# Mutating a minibinder against a GntR family regulator

The starting design is a helical minibinder of 76 residues that sits against two helices and the neighbouring loops of its target, a DNA-binding GntR family transcriptional regulator from Pseudonocardiaceae. The target sequence may cover just one domain of that protein.

Target sequence: MSGPAPRKYNPDNKTGYEYELLAEHLAGLIASGEWTPGRRMPGERSLAEEYGVALDTVRKATRILRERGLVQTLKSKGTFIAHPD

Starting binder: QRRRERERRRKLRIGRAMLRLMRASPRASPDMIEIFEAAIENIDLYSPEQLLGIFAILMPNDPEAVRRARAVVARQ

Predicted structure:
């Protein structure tokens, strides 16, 4: 018996601003352990391409993750999934 | 090793209390609950504040639940 399929980004069946839906999805990747602490988050343009959203939508979702302490931006190194403590 | 296990148990208590708040909300969906359950399964990856961050992102339309979840963290 196979396990559940990986979570997919499917905003068409949900209400809410697109950046909120993306933030929920990315938080899900963090929650499931698919994006583990210390891992580098994909670049903004890569995320925009992968999820078919505007670059500004990615930036807004990333800001939400950062404000909630789930990711951390290190100058000249990128954005990384935050460690506990 | 005992300190780490006590911290894990504390985080589980916090996460389970938050899950009860989410399940009690009329605004929670099965998808939100499933995501938060996954966070609890991976509890070692998060601090209590990070659990609150995940909760808040999943519950943007129920600020009272978020306030109560914050209180759960503050009590610990």
């Amino acid at each position: 018996m196979s396990g559940p399929a990986p979570r997919k980004y499917n905003p068409d069946n949900k209400t809410g601003y697109e950046y909120e839906l993306l933030a929920e999805h990315l938080a899900g990747l963090i929650a499931s352990g698919e994006w583990t602490p210390g891992r580098r988050m994909p670049g903004e343009r890569s995320l925009a391409e992968e999820y078919g959203v505007a670059l500004d939508t990615v930036r807004k979702a990333t800001r939400i993750l950062r404000e909630r302490g789930l990711v951390q931006t290190l100058k000249s190194k990128g954005t990384f999934i935050a460690h506990p403590d | 090793q005992r300190r780490r296990e006590r911290e894990r148990r504390r985080k589980l208590r916090i996460g389970r209390a938050m899950l009860r708040l989410m399940r009690a909300s009329p605004r929670a969906s099965p998808d939100m609950i499933e995501i938060f359950e996954a966070a609890i399964e991976n509890i070692d990856l998060y601090s209590p504040e990070q659990l609150l961050g995940i909760f808040a992102i999943l519950m943007p339309n129920d600020p009272e639940a978020v306030r109560r979840a914050r209180a759960v963290v503050a009590r610990q």

All structures and binding effects described here come from computational prediction, not from measurement.

The binder's third helix places I57 among target A23, E24, A27, I64, L65 and R68, a largely nonpolar patch with charged edges. Beside it, binder I54 leans on target L70 and binder A56 on target R68. Binder Q50 also touches target L70 and hydrogen bonds to the backbone of target G69 and H83.

On the binder's second helix, D31 forms a salt bridge with target K14, I35 meets target R7 and G28, and A39 rests on target A31. In the following binder loop, N42 hydrogen bonds to the backbone of target A31 and S32, and Y46 to that of target I30 and A31. Binder L45 and S47 lie against target P37 and P84, respectively. On the fourth helix, binder R70 sits near the like charge of target R68.

Each trial mutates the template, meaning the best design so far. All mutations are in the binder.

## Trial 1: M22V

M22V comes out ahead in the prediction and becomes the template. This position in the binder's first helix has no consistent contact with the target as either methionine or valine. Elsewhere, binder A38 now rests against target S32. The smaller side chain may let the binder's helices settle differently, but no direct contact explains the gain.

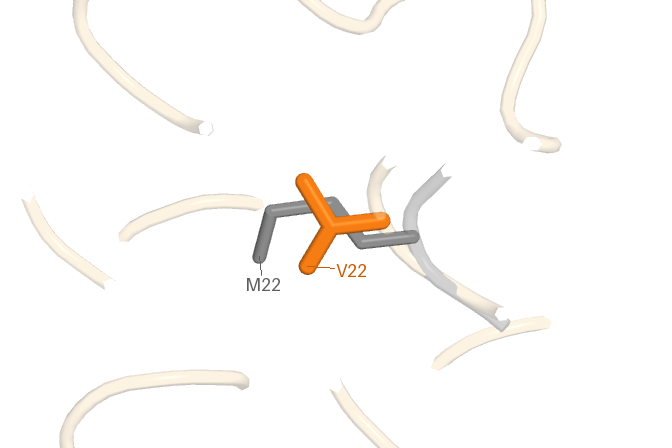
M22V, with the old side chain in gray and the new one in orange; target residues are blue in the close-ups, but none is near enough to be drawn here. Each close-up shows one of several predicted models, with close polar atoms joined by dashes; only those that persist from model to model count as bonds in the text.

## Trial 2: S47A/I57F

S47A/I57F is predicted to bind far worse and is dropped. In the template, binder S47 touches target P84 and binder I57 nestles between the target's helices. The variant cannot be placed reliably, so its contacts are unknown. A rigid phenyl ring may fit poorly where isoleucine sits, though losing the serine could also matter.

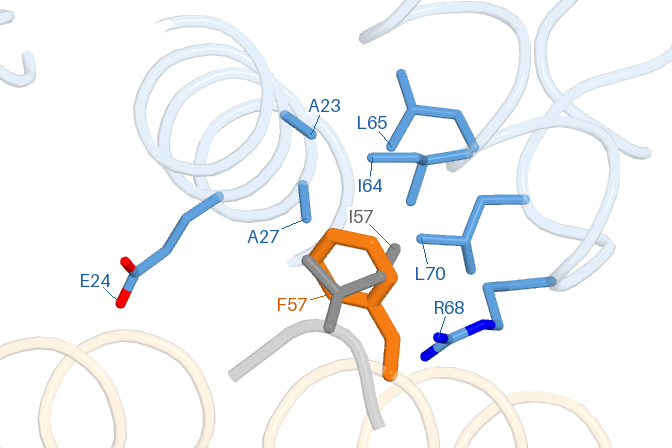
I57F with target A23, E24, A27, I64, L65, R68 and L70.

## Trial 3: I35Y/Q50N

With I35Y/Q50N, predicted affinity falls sharply, so the template stands. Binder I35 lies over target G28, while binder Q50 reaches the backbone of target G69 and H83. No dependable binding geometry emerges once both are changed. Tyrosine may be too bulky for such a close approach, and asparagine, a methylene shorter than glutamine, may not reach the backbone. Either could account for the loss.

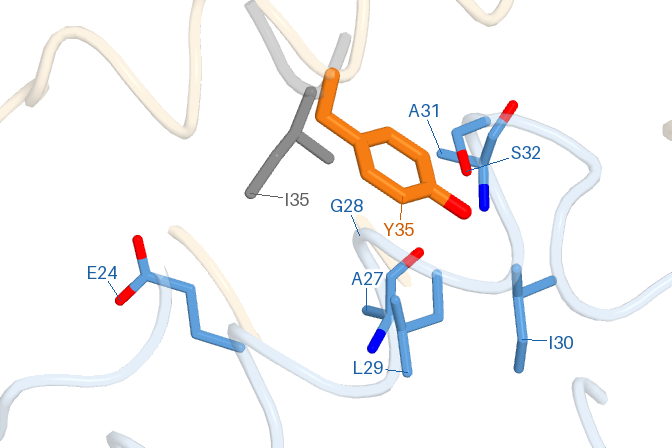
I35Y laid onto the earlier design's pose, with target E24 and A27 through S32.

## Trial 4: G53S

G53S is a much poorer predicted binder and is not kept. Binder G53, in the third helix, only grazes target R68, and the serine variant has no well-defined placement. Since this mutation comes alone, the loss belongs to it. The likely reason is that glycine lets the helix approach so closely that even a small side chain gets in the way.

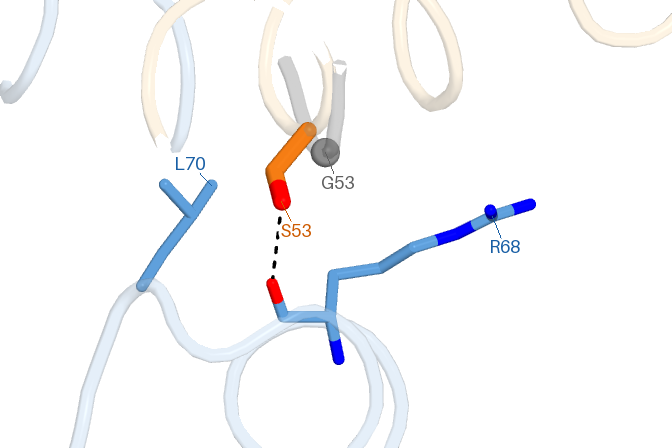
G53S beside target R68 and L70.

## Trial 5: L45V/S47W

L45V/S47W comes out far behind in the prediction, leaving the template as it is. The original loop residues lie against target P37 and P84, but the variant's position on the target is uncertain. Valine shortens one side chain and branches next to the backbone, while tryptophan greatly enlarges the other. Crowding by tryptophan is plausible, although the pair does not isolate it.

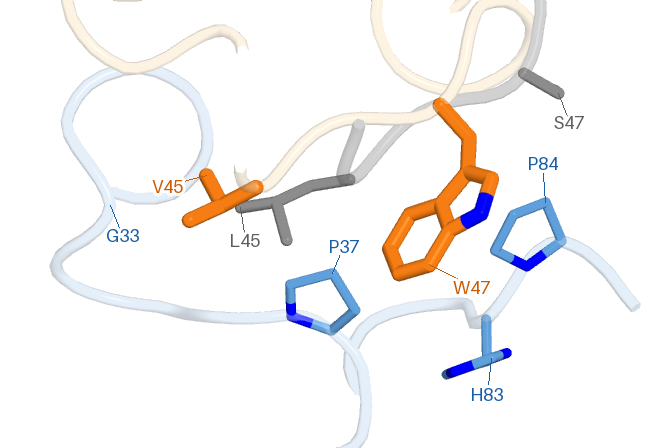
L45V and S47W with target G33, P37, H83 and P84.

## Trial 6: L45K/S47D

L45K/S47D is predicted to bind much worse and is discarded. Binder K45 still touches target P37, and binder D47 still touches target P84. The aspartate also hydrogen bonds to the backbone of target D85, but sits close to that residue's negative charge. Repulsion may outweigh the new bond, and a cost from the lysine cannot be excluded.

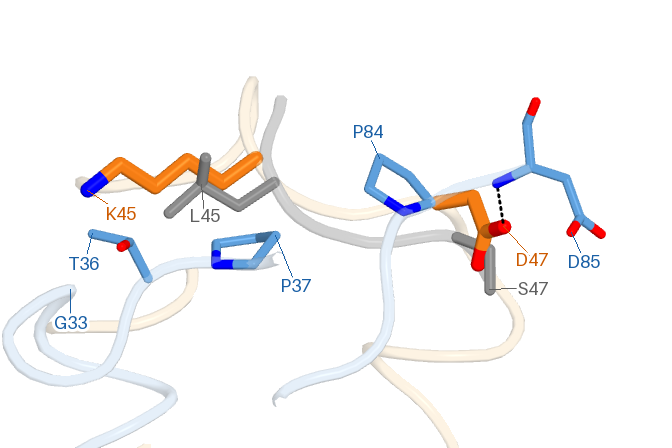
L45K and S47D with target G33, T36, P37, P84 and D85.

## Trial 7: D31Q/Q50E

For D31Q/Q50E, predicted affinity falls steeply, and neither mutation is kept. The variant yields no trustworthy arrangement of the complex. Neutral glutamine cannot reproduce the salt bridge from binder D31 to target K14. At binder position 50, glutamate keeps glutamine's shape but cannot donate a hydrogen bond to a backbone carbonyl, which may suit the site at target G69 and H83 poorly.

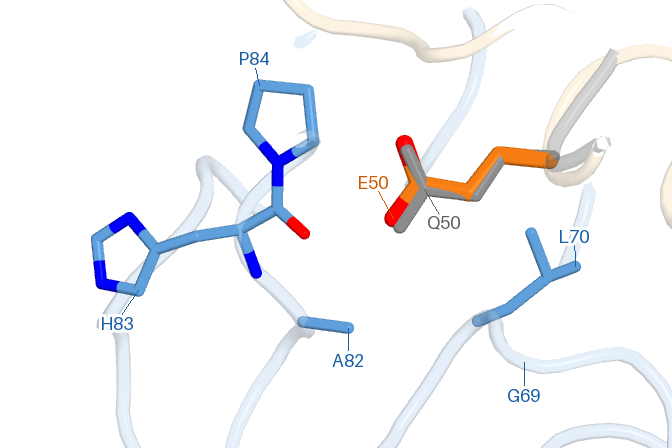
Q50E laid onto the earlier design's pose, with target G69, L70, A82, H83 and P84.

## Trial 8: A39W/I57R

A39W/I57R makes a far poorer predicted binder, and the template stays. Binder A39 only brushes target A31, whereas binder I57 is surrounded by target A23, A27, I64, L65 and R68. The variant has no reliable docking to inspect. Arginine would bring a charge into a nonpolar patch beside the positive target R68, and tryptophan may overfill the space that alanine occupies.

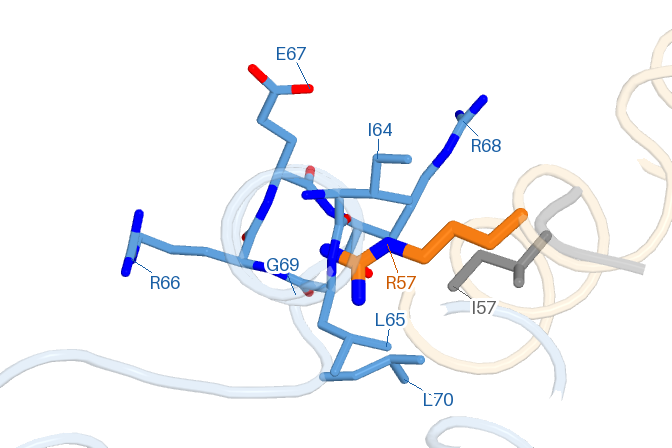
I57R laid onto the earlier design's pose, with target I64 through L70.

## Trial 9: P60R

With P60R, predicted affinity rises, and the mutation is carried forward. Proline, in the loop after the binder's third helix, hardly reaches target E20. Arginine lies along that residue and forms salt bridges with target E20 and E24. A long, positive side chain facing this acidic stretch probably explains the gain. Elsewhere, binder I35 picks up target R7 and binder I54 picks up target A31, while binder I57 loses target L65.

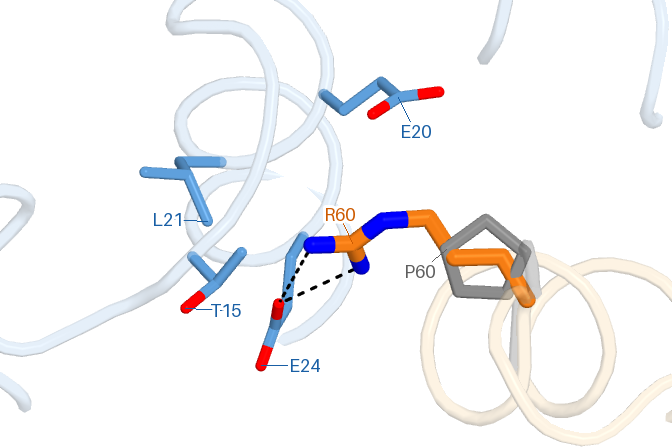
P60R with target T15, E20, L21 and E24.

## Trial 10: R60E

R60E comes out far behind in the prediction, so arginine stays. The glutamate still touches target E20, but the salt bridges to target E20 and E24 give way to a meeting of like charges. A new hydrogen bond from binder Q50 to the backbone of target A82 does not compensate. The reversal suggests that charge matters more here than contact alone.

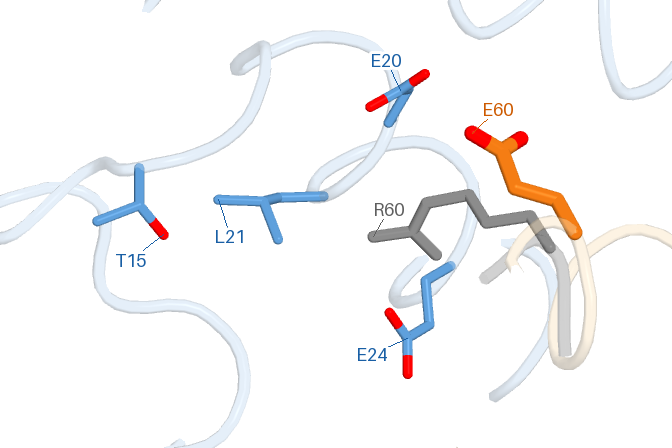
R60E with target T15, E20, L21 and E24.

## Trial 11: D31T/L45N

D31T/L45N is predicted to bind better, and both mutations enter the template. Binder D31 has salt bridges to target R7 and K14, whereas threonine just skims K14. Binder N45 keeps leucine's contact with target P37, and binder I35 loses target R7. These contacts do not explain the improvement, and neither mutation can be credited alone. They do suggest that those salt bridges are dispensable.

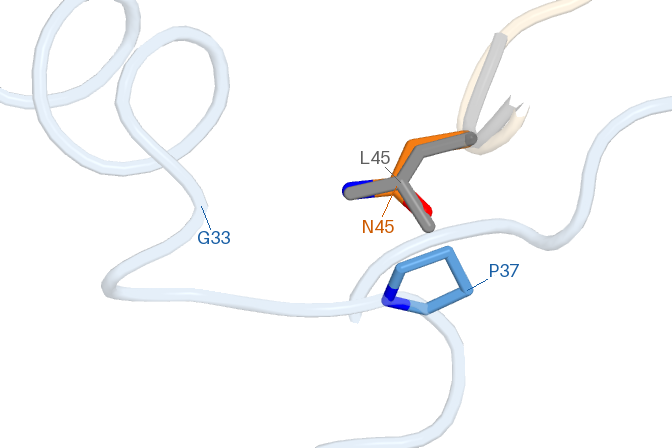
L45N with target G33 and P37.

## Trial 12: A38R

A38R is a much poorer predicted binder and is set aside. The alanine, on the binder's second helix, makes only glancing contact with target A31 and S32. With arginine, the binder finds no convincing position. There may be too little room for a long, charged side chain, so a light contact should not be read as free space.

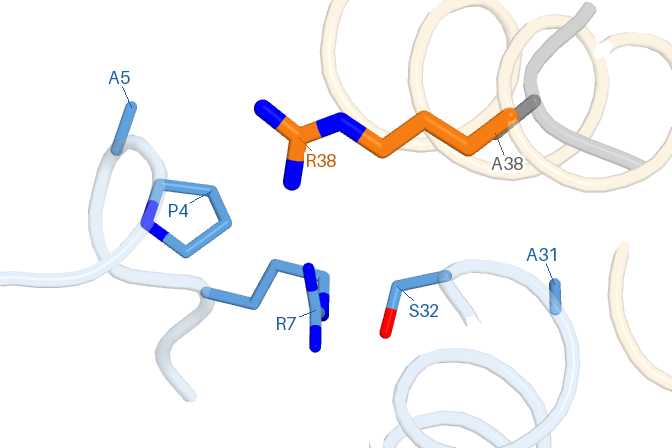
A38R with target P4, A5, R7, A31 and S32.

## Trial 13: S47A/I57M

With S47A/I57M, predicted affinity falls a long way, and the template is unchanged. Binder A47 retains the contact with target P84. Binder M57 still meets target A23 and E24 but loses isoleucine's contacts with target A27, I64 and R68, and binder Q50 comes off target L70. New contacts from binder A38 to target S32 and binder L58 to target E24 do not rescue it.

Flexible methionine seems to bridge the target's helices less well than branched isoleucine. However, S47A is present both here and in trial 2, so it could contribute to both losses.

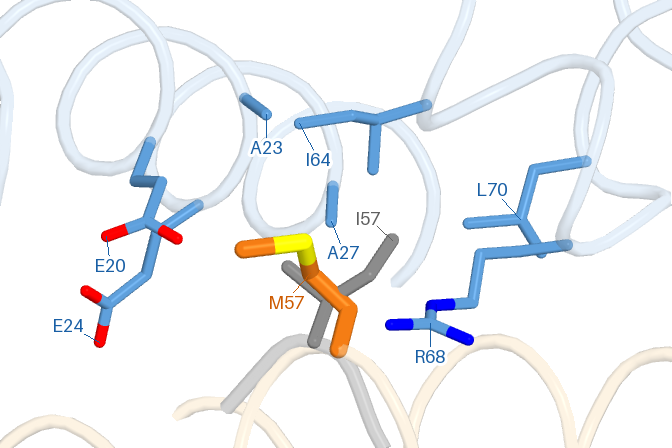
I57M with target E20, A23, E24, A27, I64, R68 and L70.

## Trial 14: R60P

R60P is predicted to bind worse, and the template keeps its arginine. Restoring proline removes the salt bridges to target E20 and E24 and leaves only a faint touch on E20. Binder I57 trades target E24 for L65, and binder A38 gains target S32. The setback is smaller than with R60E, consistent with losing an attraction without adding a repulsion.

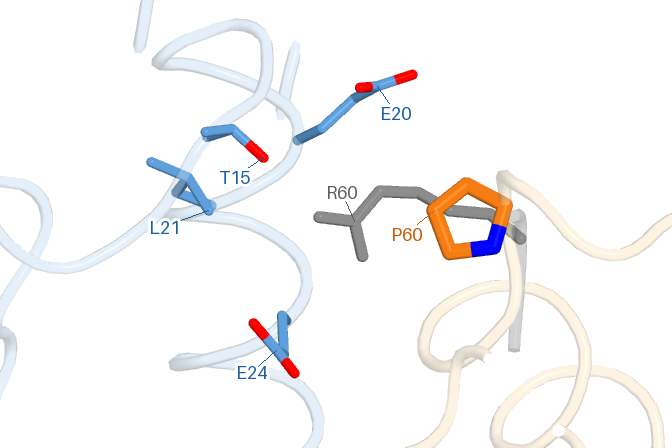
R60P with target T15, E20, L21 and E24.

## Trial 15: A39Y/R60Y

A39Y/R60Y lands far behind in the prediction and is dropped. The modelled complex is too uncertain to assign contacts. Tyrosine cannot replace the salt bridges of binder R60, and a ring at binder position 39 may crowd target A31. As in trial 8, the aromatic at position 39 comes with another mutation, so its own cost is unresolved.

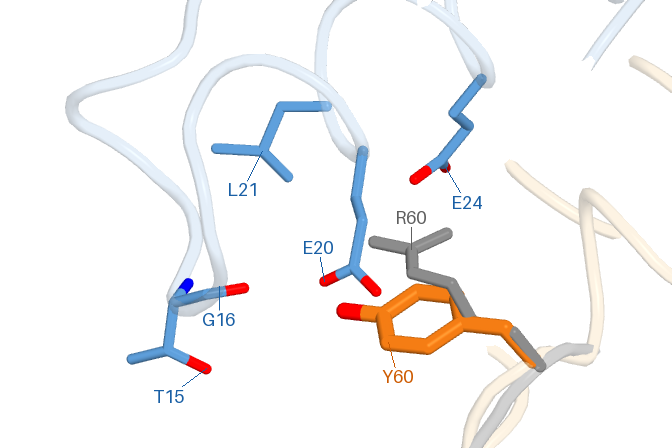
R60Y laid onto the earlier design's pose, with target T15, G16, E20, L21 and E24.

## Trial 16: G53Y/R60I

G53Y/R60I is predicted to bind far worse, and neither change survives. In the template, binder G53 skims target R68 and L70, while binder R60 pairs with target E20 and E24. The variant has no settled binding mode. Tyrosine probably obstructs a spot where even serine is disfavored, and isoleucine gives up the charge pairing.

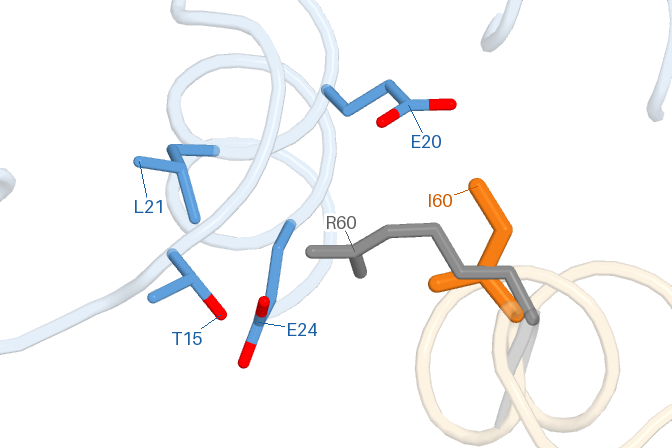
R60I laid onto the earlier design's pose, with target T15, E20, L21 and E24.

## Trial 17: N42F/I54A

For N42F/I54A, predicted affinity falls heavily, so the template holds. Where the variant would sit is unclear. Phenylalanine cannot make the side-chain hydrogen bonds that asparagine offers the backbone of target A31 and S32. Alanine removes most of the surface that binder I54 presents to target A31 and L70. Either loss, or both, may be responsible.

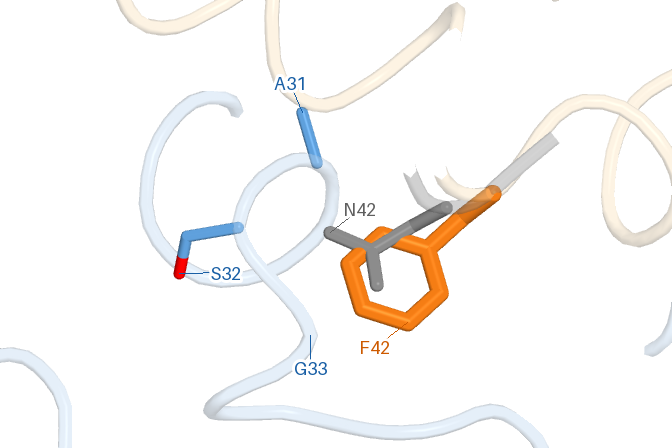
N42F with target A31, S32 and G33.

## Trial 18: S29A/Y46F

S29A/Y46F is a better predicted binder and becomes the template. Binder position 29, in a loop, has no persistent target contact before or after. Binder F46 keeps the ring against target I30 and A31 while giving up tyrosine's hydrogen bonds to their backbone. Binder A38 gains target S32 and binder L58 gains target E24, as also happens in the unsuccessful trial 13.

The hydroxyl's bonds may not repay the cost of removing it from water, or alanine may help the loop's shape. The pair cannot distinguish these explanations.

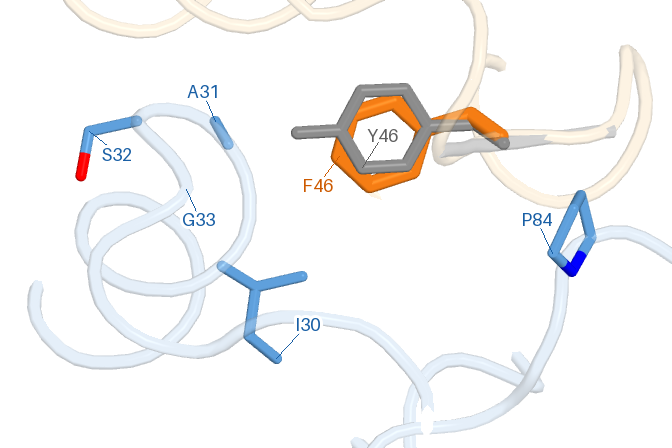
Y46F with target I30, A31, S32, G33 and P84.

## Trial 19: D44E

D44E leaves predicted affinity about level, so the template keeps its aspartate. Both side chains at this binder loop position only graze target P84. The charge is unchanged, and the extra methylene apparently finds nothing useful to reach.

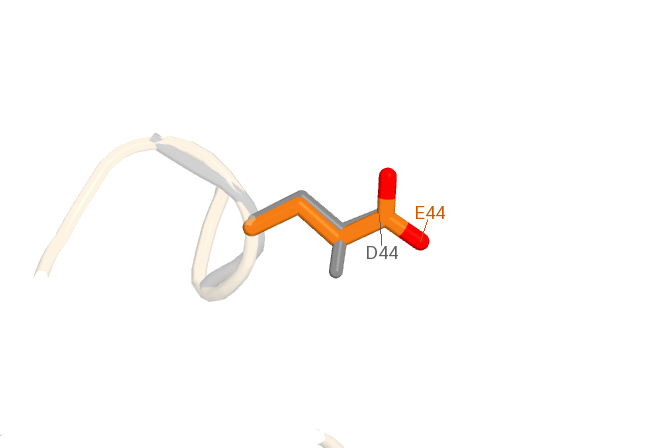
D44E, with no target residue near enough to be drawn.

## What this target wants from a binder

The best design overall comes from trial 18 and carries M22V/S29A/D31T/L45N/Y46F/P60R. It is predicted to bind far better than the starting design, and its interface is modelled with confidence.

Final binder: QRRRERERRRKLRIGRAMLRLVRASPRAAPTMIEIFEAAIENIDNFSPEQLLGIFAILMRNDPEAVRRARAVVARQ

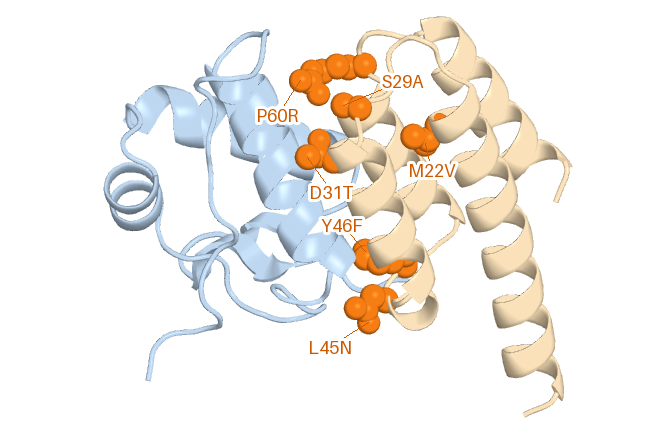
The final complex, with the target in pale blue, the binder in pale orange and the side chains that differ from the start as orange spheres.

The predictions favor a close-fitting third helix on the binder, with I57 spanning the patch around target A23, A27 and I64, I54 against target L70, and glycine at position 53. Just beyond it, they favor arginine at binder position 60, facing target E20 and E24. Single mutations support G53 and R60 directly, while the case for the isoleucines rests on contacts and paired changes.

Around this core, the favored design keeps the amides of binder N42 and Q50 for hydrogen bonds to the target's backbone, and an aromatic ring at binder position 46 against target I30 and A31. Binder I35 covers target G28, and binder positions 38, 39 and 47 stay small. The tyrosine hydroxyl at binder position 46, leucine at 45 and the salt bridges from 31 all appear dispensable.

The predictions argue against enlarging binder G53, putting arginine at 38 or placing a negative charge at 60. With less certainty, because the mutations come in pairs, they also disfavor bulky rings at binder positions 35, 39, 42 and 47, an acidic residue beside target D85, and the tested replacements of binder Q50 and I57.